The target is a nucleotidyltransferase domain-containing protein from an Actinomycetes bacterium.

Target sequence: MAVREKYRGIARLPADWRERLTELPSVCAEHGVDLLYLFGSAARMLEGEGIPEDLDLAYVAAPRSDFFGFAQALSRVLRSDRVDLVDLDAASPVFAFEVVRTGRLLYRRSVERENAFELALTGRYRDEVVRLRRWAGWRTGGERCGPA

Starting nanobody, numbered sequentially from its first residue: QVQLVESGGGLVQAGGSLRLSCAVSGRTAVNNARGWFRQAPGKEREFVATIQWLVGKTLYADSVKGRFTISRDTAKNMVFLQMNSLKIEDTALYYCAVNEGAGPLRPMSPSDDLYWGQGTQVTVSS

Every structure and every effect on binding described here comes from a prediction model, not from a laboratory test.

## Step 1: p.Leu54Ile and p.Ala102Ile

The first parent is the starting nanobody. p.Leu54Ile changes a CDR2 residue whose side chain sits against the target's Arg18, Leu21 and Leu46. p.Ala102Ile enlarges a CDR3 residue that only grazes the target's Thr22, Pro25 and Ser26.

The pair ranks far lower than the parent, which stays in place. The model no longer settles on a reliable placement for either new side chain. Isoleucine is as nonpolar as leucine, so the loss may lie in the extra bulk at 102, but this pair cannot separate the two.

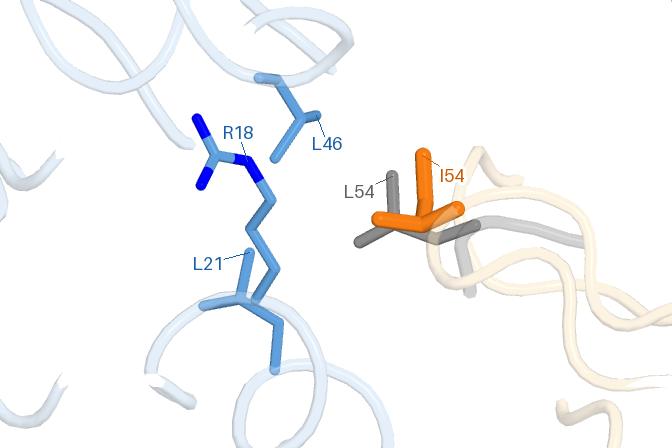
p.Leu54Ile beside the target's Arg18, Leu21 and Leu46, with the old side chain in gray, the new one in orange and the target's residues in blue. Each close-up shows one of several predicted models, with close polar atoms joined by dashes; a bond that most other predictions lack is treated as absent in the text.

## Step 2: p.Lys57Pro and p.Asp113Thr

In CDR2, the parent's Lys57 lies along the target's Glu19 and forms a salt bridge with it. p.Lys57Pro replaces that residue, while p.Asp113Thr alters a CDR3 position with no steady target contact.

Predicted affinity falls sharply, and the parent is kept. Neither new residue has a dependable pose. A likely contributor is the lost charge: proline cannot pair with the target's Glu19 as lysine does.

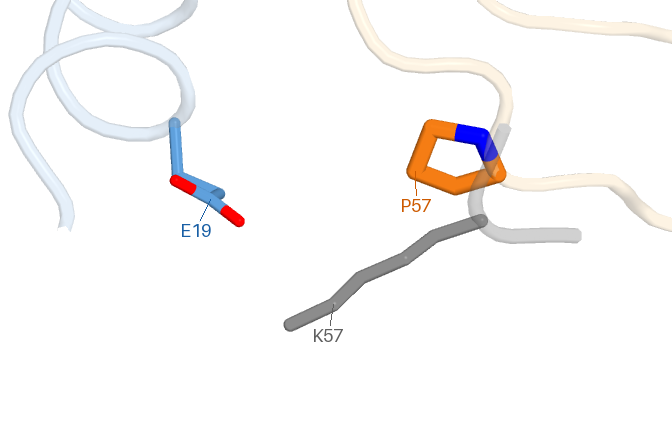
p.Lys57Pro beside the target's Glu19.

## Step 3: p.Ala29Gly and p.Tyr115Glu

Ala29, in CDR1, rests on Leu105 and Leu106 of a target strand. Tyr115, in CDR3, leans on the target's Val111. The mutations are p.Ala29Gly, which removes a small side chain, and p.Tyr115Glu, which swaps an aromatic ring for a negative charge.

The model gives a predicted loss, plain rather than extreme, so the parent is unchanged. No trustworthy contacts remain to be read at either position. Both mutations take nonpolar surface away from nonpolar target residues, which probably hurts, though their shares are unknown.

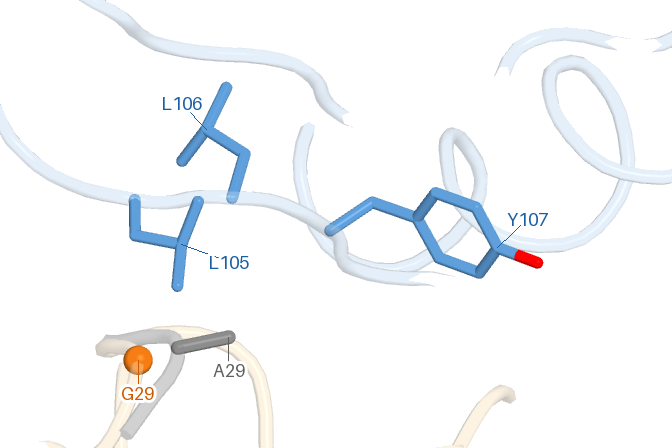
p.Ala29Gly beside the target's Leu105, Leu106 and Tyr107.

## Step 4: p.Glu100Met and p.Tyr115Phe

Glu100, in CDR3, makes a salt bridge with the target's Arg108, and p.Glu100Met replaces it with an uncharged side chain. p.Tyr115Phe keeps the aromatic ring near the target's Val111 but drops the hydroxyl.

This combination ranks far below the parent and is not carried forward. The predicted arrangement is too uncertain to show what either new residue does. The likelier problem is at 100, since methionine cannot form a salt bridge with arginine, but the loss of the tyrosine hydroxyl may also count.

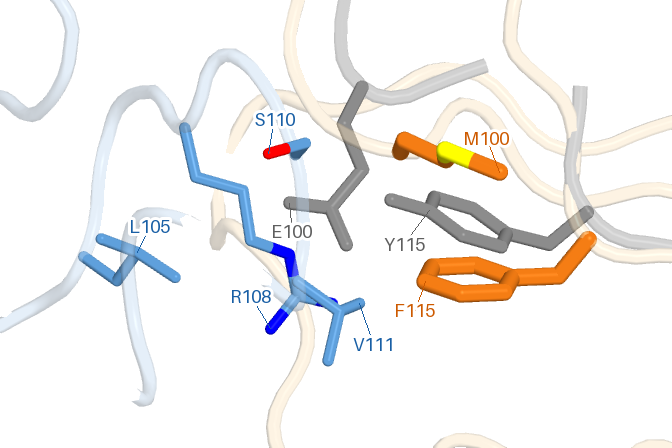
p.Glu100Met and p.Tyr115Phe near the target's Leu105, Arg108, Ser110 and Val111.

## Step 5: p.Ala29Trp and p.Val55Glu

p.Ala29Trp puts a large aromatic side chain where alanine touches the target's Leu105 and Leu106. p.Val55Glu places a negative charge in CDR2, where valine sits against the target's Glu19.

There is a large predicted loss, and the parent stays. The model finds no firm position for either replacement. Glutamate facing the target's Glu19 would bring two like charges together, a plausible cause, while the much greater bulk at 29 may add to the trouble.

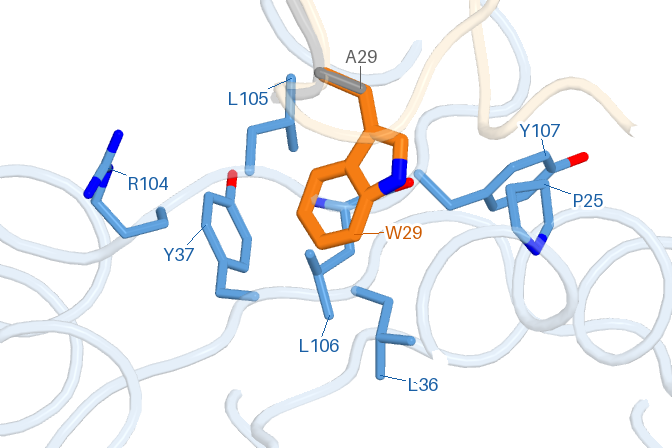
p.Ala29Trp laid onto the parent's pose, near the target's Pro25, Leu36, Tyr37, Arg104, Leu105, Leu106 and Tyr107.

## Step 6: p.Leu54Ile and p.Gly101Pro

p.Leu54Ile returns, again replacing a leucine that touches the target's Arg18, Leu21 and Leu46. Its partner is now p.Gly101Pro, at a CDR3 position that makes only slight contact with the target's Pro25.

Predicted affinity rises, and this design becomes the parent. Ile54 keeps Arg18 and Leu21 but loses Leu46, while Pro101 rests on Pro25 and Tyr107. Nearby, Val30 gains Leu106 and Asn31 trades Thr22 for Pro25; Arg27 loses a hydrogen bond to the backbone of Val100, and Ala29 loses Leu106. The added nonpolar surface at 101 may be what helps. Set beside step 1, the result shows that p.Leu54Ile can be tolerated, depending on its partner.

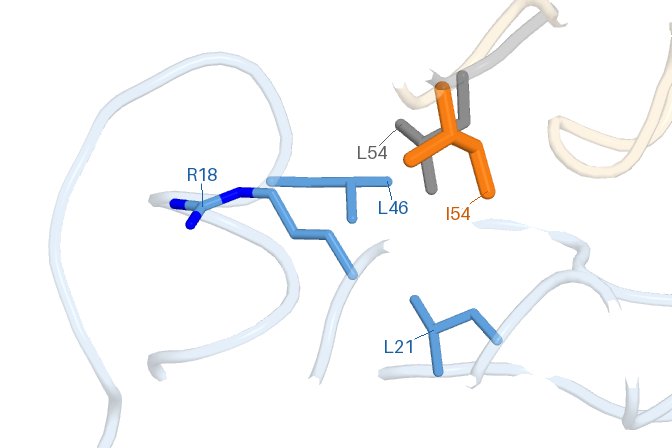
p.Leu54Ile beside the target's Arg18, Leu21 and Leu46.

## Step 7: p.Val30Trp and p.Asn31Val

These neighbors are in CDR1. Val30 touches the target's Leu46, Arg104 and Leu106 and shares a backbone-to-backbone hydrogen bond with Leu105. Asn31 uses its side chain to hydrogen-bond to the backbone of Leu21 and Leu106, and also meets Pro25 and Leu106. The mutations are p.Val30Trp and p.Asn31Val.

The pair ranks higher and is the new parent. Trp30 keeps its backbone bond and spreads over Leu46, Glu47, Arg104, Leu105 and Leu106. Val31 gives up the side-chain hydrogen bonds but lies against Thr22, Pro25 and Leu106, with a backbone bond to Leu106. Ala29 also reaches Tyr107, and the framework's Thr74 hydrogen-bonds to Glu47. The larger nonpolar surface probably outweighs the lost polar contacts; the credit stays shared.

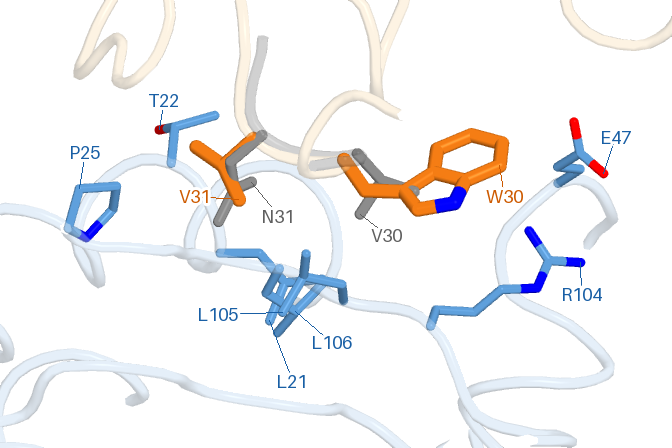
p.Val30Trp and p.Asn31Val near the target's Leu21, Thr22, Pro25, Glu47, Arg104, Leu105 and Leu106.

## Step 8: p.Ile54Phe and p.Tyr115Asn

Ile54 is modelled against the target's Leu21 and Leu46, and p.Ile54Phe gives it a bulkier aromatic side chain. p.Tyr115Asn replaces a ring that lightly brushes the target's Val111 with a smaller, polar group.

A steep predicted loss follows, leaving the parent as it was. Neither residue is placed with confidence. Phenylalanine is nonpolar, so polarity cannot be the objection at 54; its size might be, or the loss of the ring at 115 might matter.

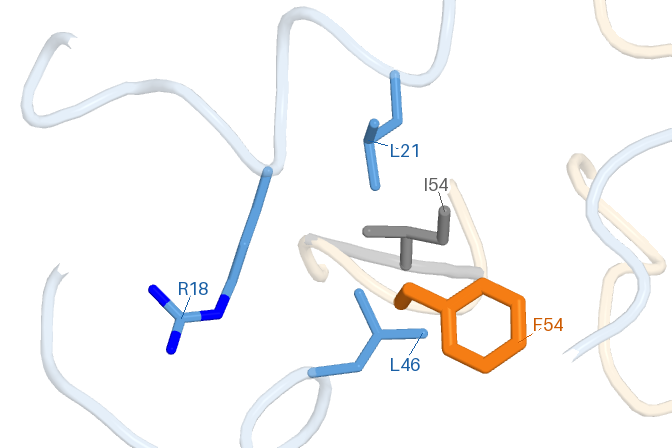
p.Ile54Phe laid onto the parent's pose, beside the target's Arg18, Leu21 and Leu46.

## Step 9: p.Glu100Ser and p.Gly103Ser

p.Glu100Ser shortens the CDR3 side chain that forms a salt bridge with the target's Arg108 and removes its charge. p.Gly103Ser adds a small polar group where glycine has only a passing contact with the target's Thr22.

The design ranks far lower, and the parent holds its place. The new side chains have no well-defined positions. Serine cannot replace the charge pairing with Arg108, which is the simplest explanation, although p.Gly103Ser is not tested alone.

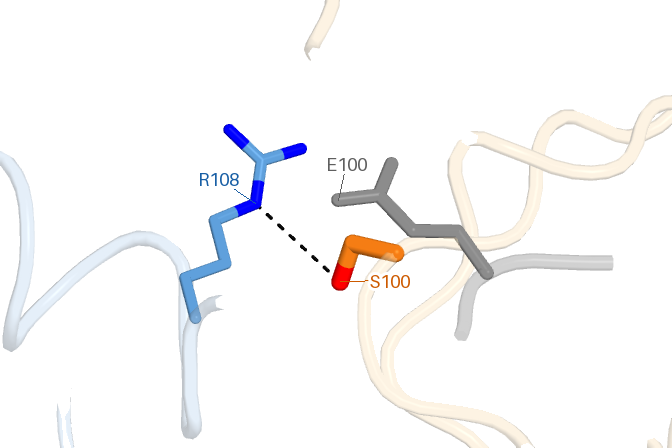
p.Glu100Ser beside the target's Arg108.

## Step 10: p.Ala29Pro and p.Val31Asn

In CDR1, Ala29 touches the target's Leu105 and Tyr107, and p.Ala29Pro replaces it. p.Val31Asn restores the starting residue at a position where valine meets Thr22, Pro25 and Leu106 and holds a backbone bond to Leu106.

Predicted affinity drops a long way, so the mutations are set aside. Pro29 still contacts Leu105 and adds Leu106 and Arg108, but loses Tyr107. Asn31 hydrogen-bonds through its side chain to the backbone of Leu21 and keeps Pro25, losing Thr22 and both interactions with Leu106. Trading nonpolar valine for polar asparagine is the more visible cost.

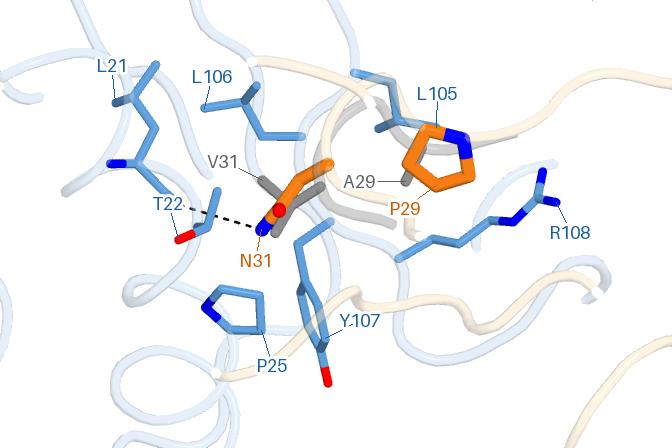
p.Ala29Pro and p.Val31Asn near the target's Leu21, Thr22, Pro25, Leu105, Leu106, Tyr107 and Arg108.

## Step 11: p.Ile54Thr and p.Glu100Gln

p.Ile54Thr puts a polar hydroxyl at the CDR2 position that sits on the target's Leu21 and Leu46. p.Glu100Gln keeps a side chain of similar size opposite the target's Arg108 but removes the negative charge.

The predicted loss is large, and the parent survives. No clear pose emerges for either mutation. Both changes look unfavorable: threonine offers less nonpolar surface to the leucines, and glutamine cannot form the salt bridge.

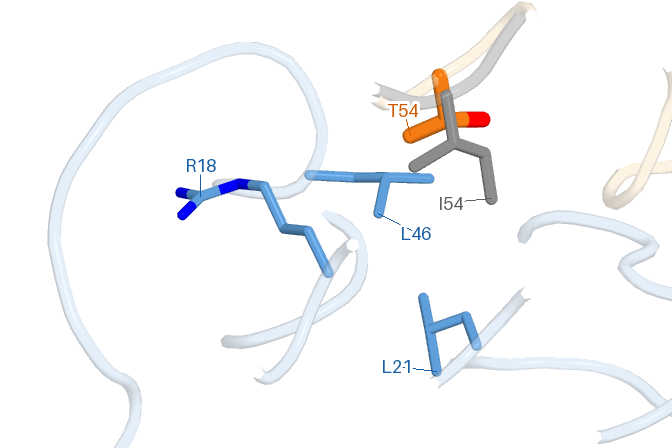
p.Ile54Thr laid onto the parent's pose, beside the target's Arg18, Leu21 and Leu46.

## Step 12: p.Arg27Trp and p.Pro101Val

Arg27, in CDR1, forms salt bridges with the target's Glu114 and Glu118, touches Leu105 and makes a hydrogen bond from its backbone to Arg108. p.Arg27Trp replaces it. p.Pro101Val changes the CDR3 proline resting on the target's Pro25 and Tyr107.

Far lower again is where this pair ranks, and it is not kept. The contacts of the replacements cannot be read reliably. Tryptophan has no positive charge to offer two glutamates, a reasonable explanation, but valine's effect remains unresolved.

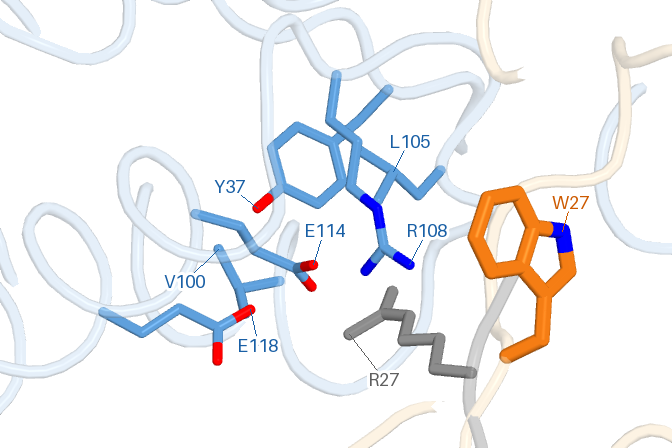
p.Arg27Trp near the target's Tyr37, Val100, Leu105, Arg108, Glu114 and Glu118.

## Step 13: p.Thr28Leu and p.Ala29Pro

Thr28, in CDR1, only skims the target's Arg108, and p.Thr28Leu makes it nonpolar. p.Ala29Pro appears again, replacing an alanine that touches the target's Leu105 and Tyr107.

Here the model reports a predicted gain, and the design becomes the parent. Leu28 still makes only light contact, with Leu105 and Arg108. Pro29 covers Leu105, Leu106, Tyr107 and Arg108, while Arg27 loses its contact with Leu105 and Trp30 loses Leu106. Proline's broader nonpolar contact may explain the rise. Step 10 used the same proline in the same parent and fell, so the partner clearly matters.

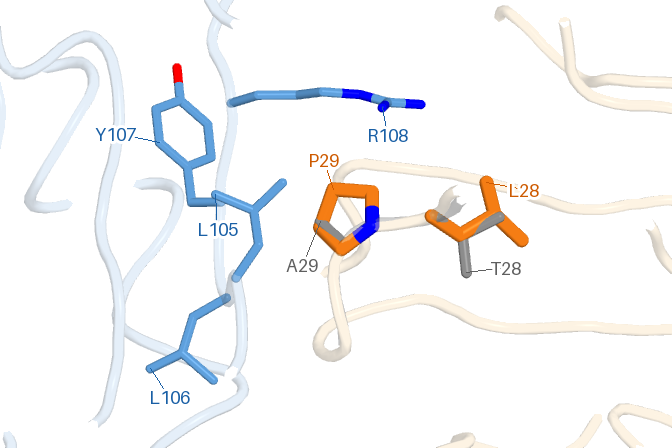
p.Thr28Leu and p.Ala29Pro near the target's Leu105, Leu106, Tyr107 and Arg108.

## Step 14: p.Ile54Leu and p.Pro101Thr

p.Ile54Leu restores the starting residue in CDR2, where isoleucine contacts the target's Arg18 and Leu21. p.Pro101Thr replaces the CDR3 proline that touches the target's Pro25 and Tyr107.

The pair ranks higher and takes over as the parent. Leu54 now sits on Leu21 and Leu46, exchanging Arg18 for a second leucine. Thr101 keeps Tyr107 but gives up Pro25. The nonpolar match at 54 may help, yet the contacts as a whole do not fully account for the gain.

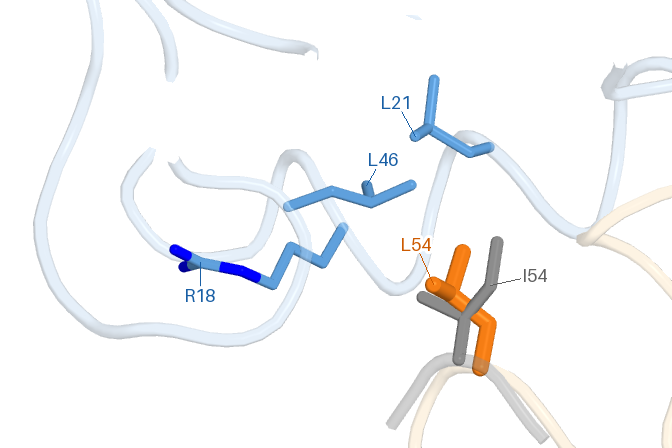
p.Ile54Leu beside the target's Arg18, Leu21 and Leu46.

## Step 15: p.Pro29Ala and p.Leu54Tyr

p.Pro29Ala reverses the proline that contacts the target's Leu105, Leu106, Tyr107 and Arg108. p.Leu54Tyr puts a large ring with a hydroxyl where leucine meets the target's Leu21 and Leu46.

Predicted affinity falls heavily, and the parent remains. Neither side chain is confidently positioned. Tyrosine's size and polarity are a poor match for a site occupied by leucine, and alanine offers less surface than proline; either could contribute.

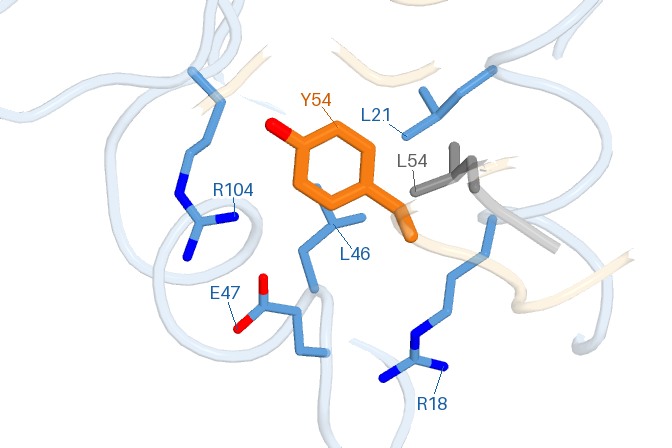
p.Leu54Tyr near the target's Arg18, Leu21, Leu46, Glu47 and Arg104.

## Step 16: p.Pro29Leu and p.Gln52Ile

p.Pro29Leu swaps one nonpolar residue for another over the target's Leu105, Leu106, Tyr107 and Arg108. p.Gln52Ile changes a CDR2 residue that has a marginal contact with the target's Thr22.

The result is a large predicted loss, and the parent is retained. Yet Leu29 touches the same four residues, Ile52 settles on Thr22, Leu54 gains Arg18 and Pro104 gains Glu23. The one listed loss is Trp30's backbone bond to Leu105. That may matter, but the contacts do not explain so large a fall.

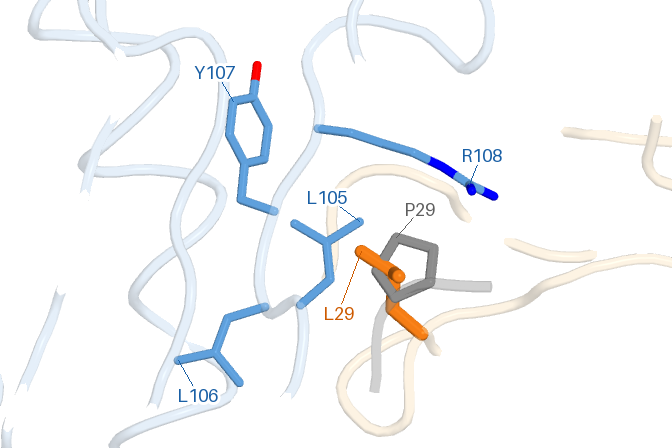
p.Pro29Leu near the target's Leu105, Leu106, Tyr107 and Arg108.

## The final design

The parent from step 14 is the overall best, and it ranks far higher than the starting nanobody. It differs from the start at five positions: Leu28, Pro29, Trp30, Val31 and Thr101. Leu54 is back to its original identity.

Final nanobody sequence: QVQLVESGGGLVQAGGSLRLSCAVSGRLPWVNARGWFRQAPGKEREFVATIQWLVGKTLYADSVKGRFTISRDTAKNMVFLQMNSLKIEDTALYYCAVNETAGPLRPMSPSDDLYWGQGTQVTVSS

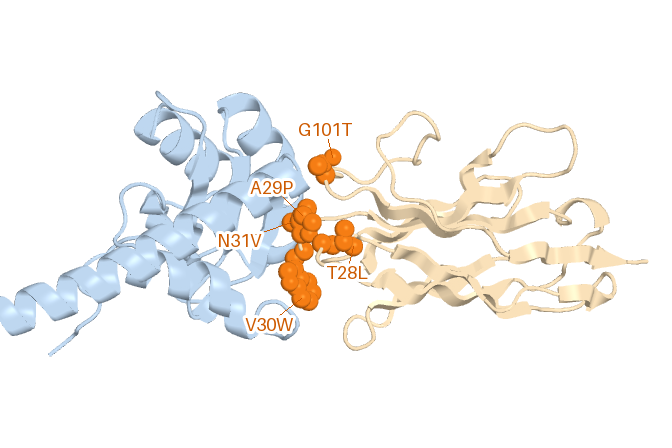
The whole final complex, with the target in pale blue, the binder in pale orange and the side chains that differ from the start as orange spheres.

## What this target wants from a binder

The predictions favor a nonpolar CDR1 framed by charged residues. Trp30 and Val31 cover the target's Leu46, Arg104, Thr22, Pro25 and Leu106; they arrive together, so their separate worth is unknown, but returning 31 to asparagine accompanies a large loss. Pro29 suits the strand from Leu105 to Arg108 when paired with Leu28. Glycine, tryptophan and leucine at 29 all appear in losing pairs, so nonpolar character alone is not enough.

Position 54 favors a mid-sized aliphatic side chain against the target's Leu21 and Leu46. Leucine and isoleucine both occur in improved designs, whereas phenylalanine, tyrosine and threonine occur only in losing pairs. At 101, proline and then threonine accompany gains, so no single chemistry stands out.

Charge should complement the target: Arg27 faces Glu114, Lys57 faces Glu19 and Glu100 faces Arg108. Every tested replacement of these three removes the charge and coincides with a large predicted loss, though always alongside another mutation. Avoid adding negative charge near Glu19, and keep Tyr115, which hydrogen-bonds to Arg108 in the final model and whose replacements all fall in losing pairs.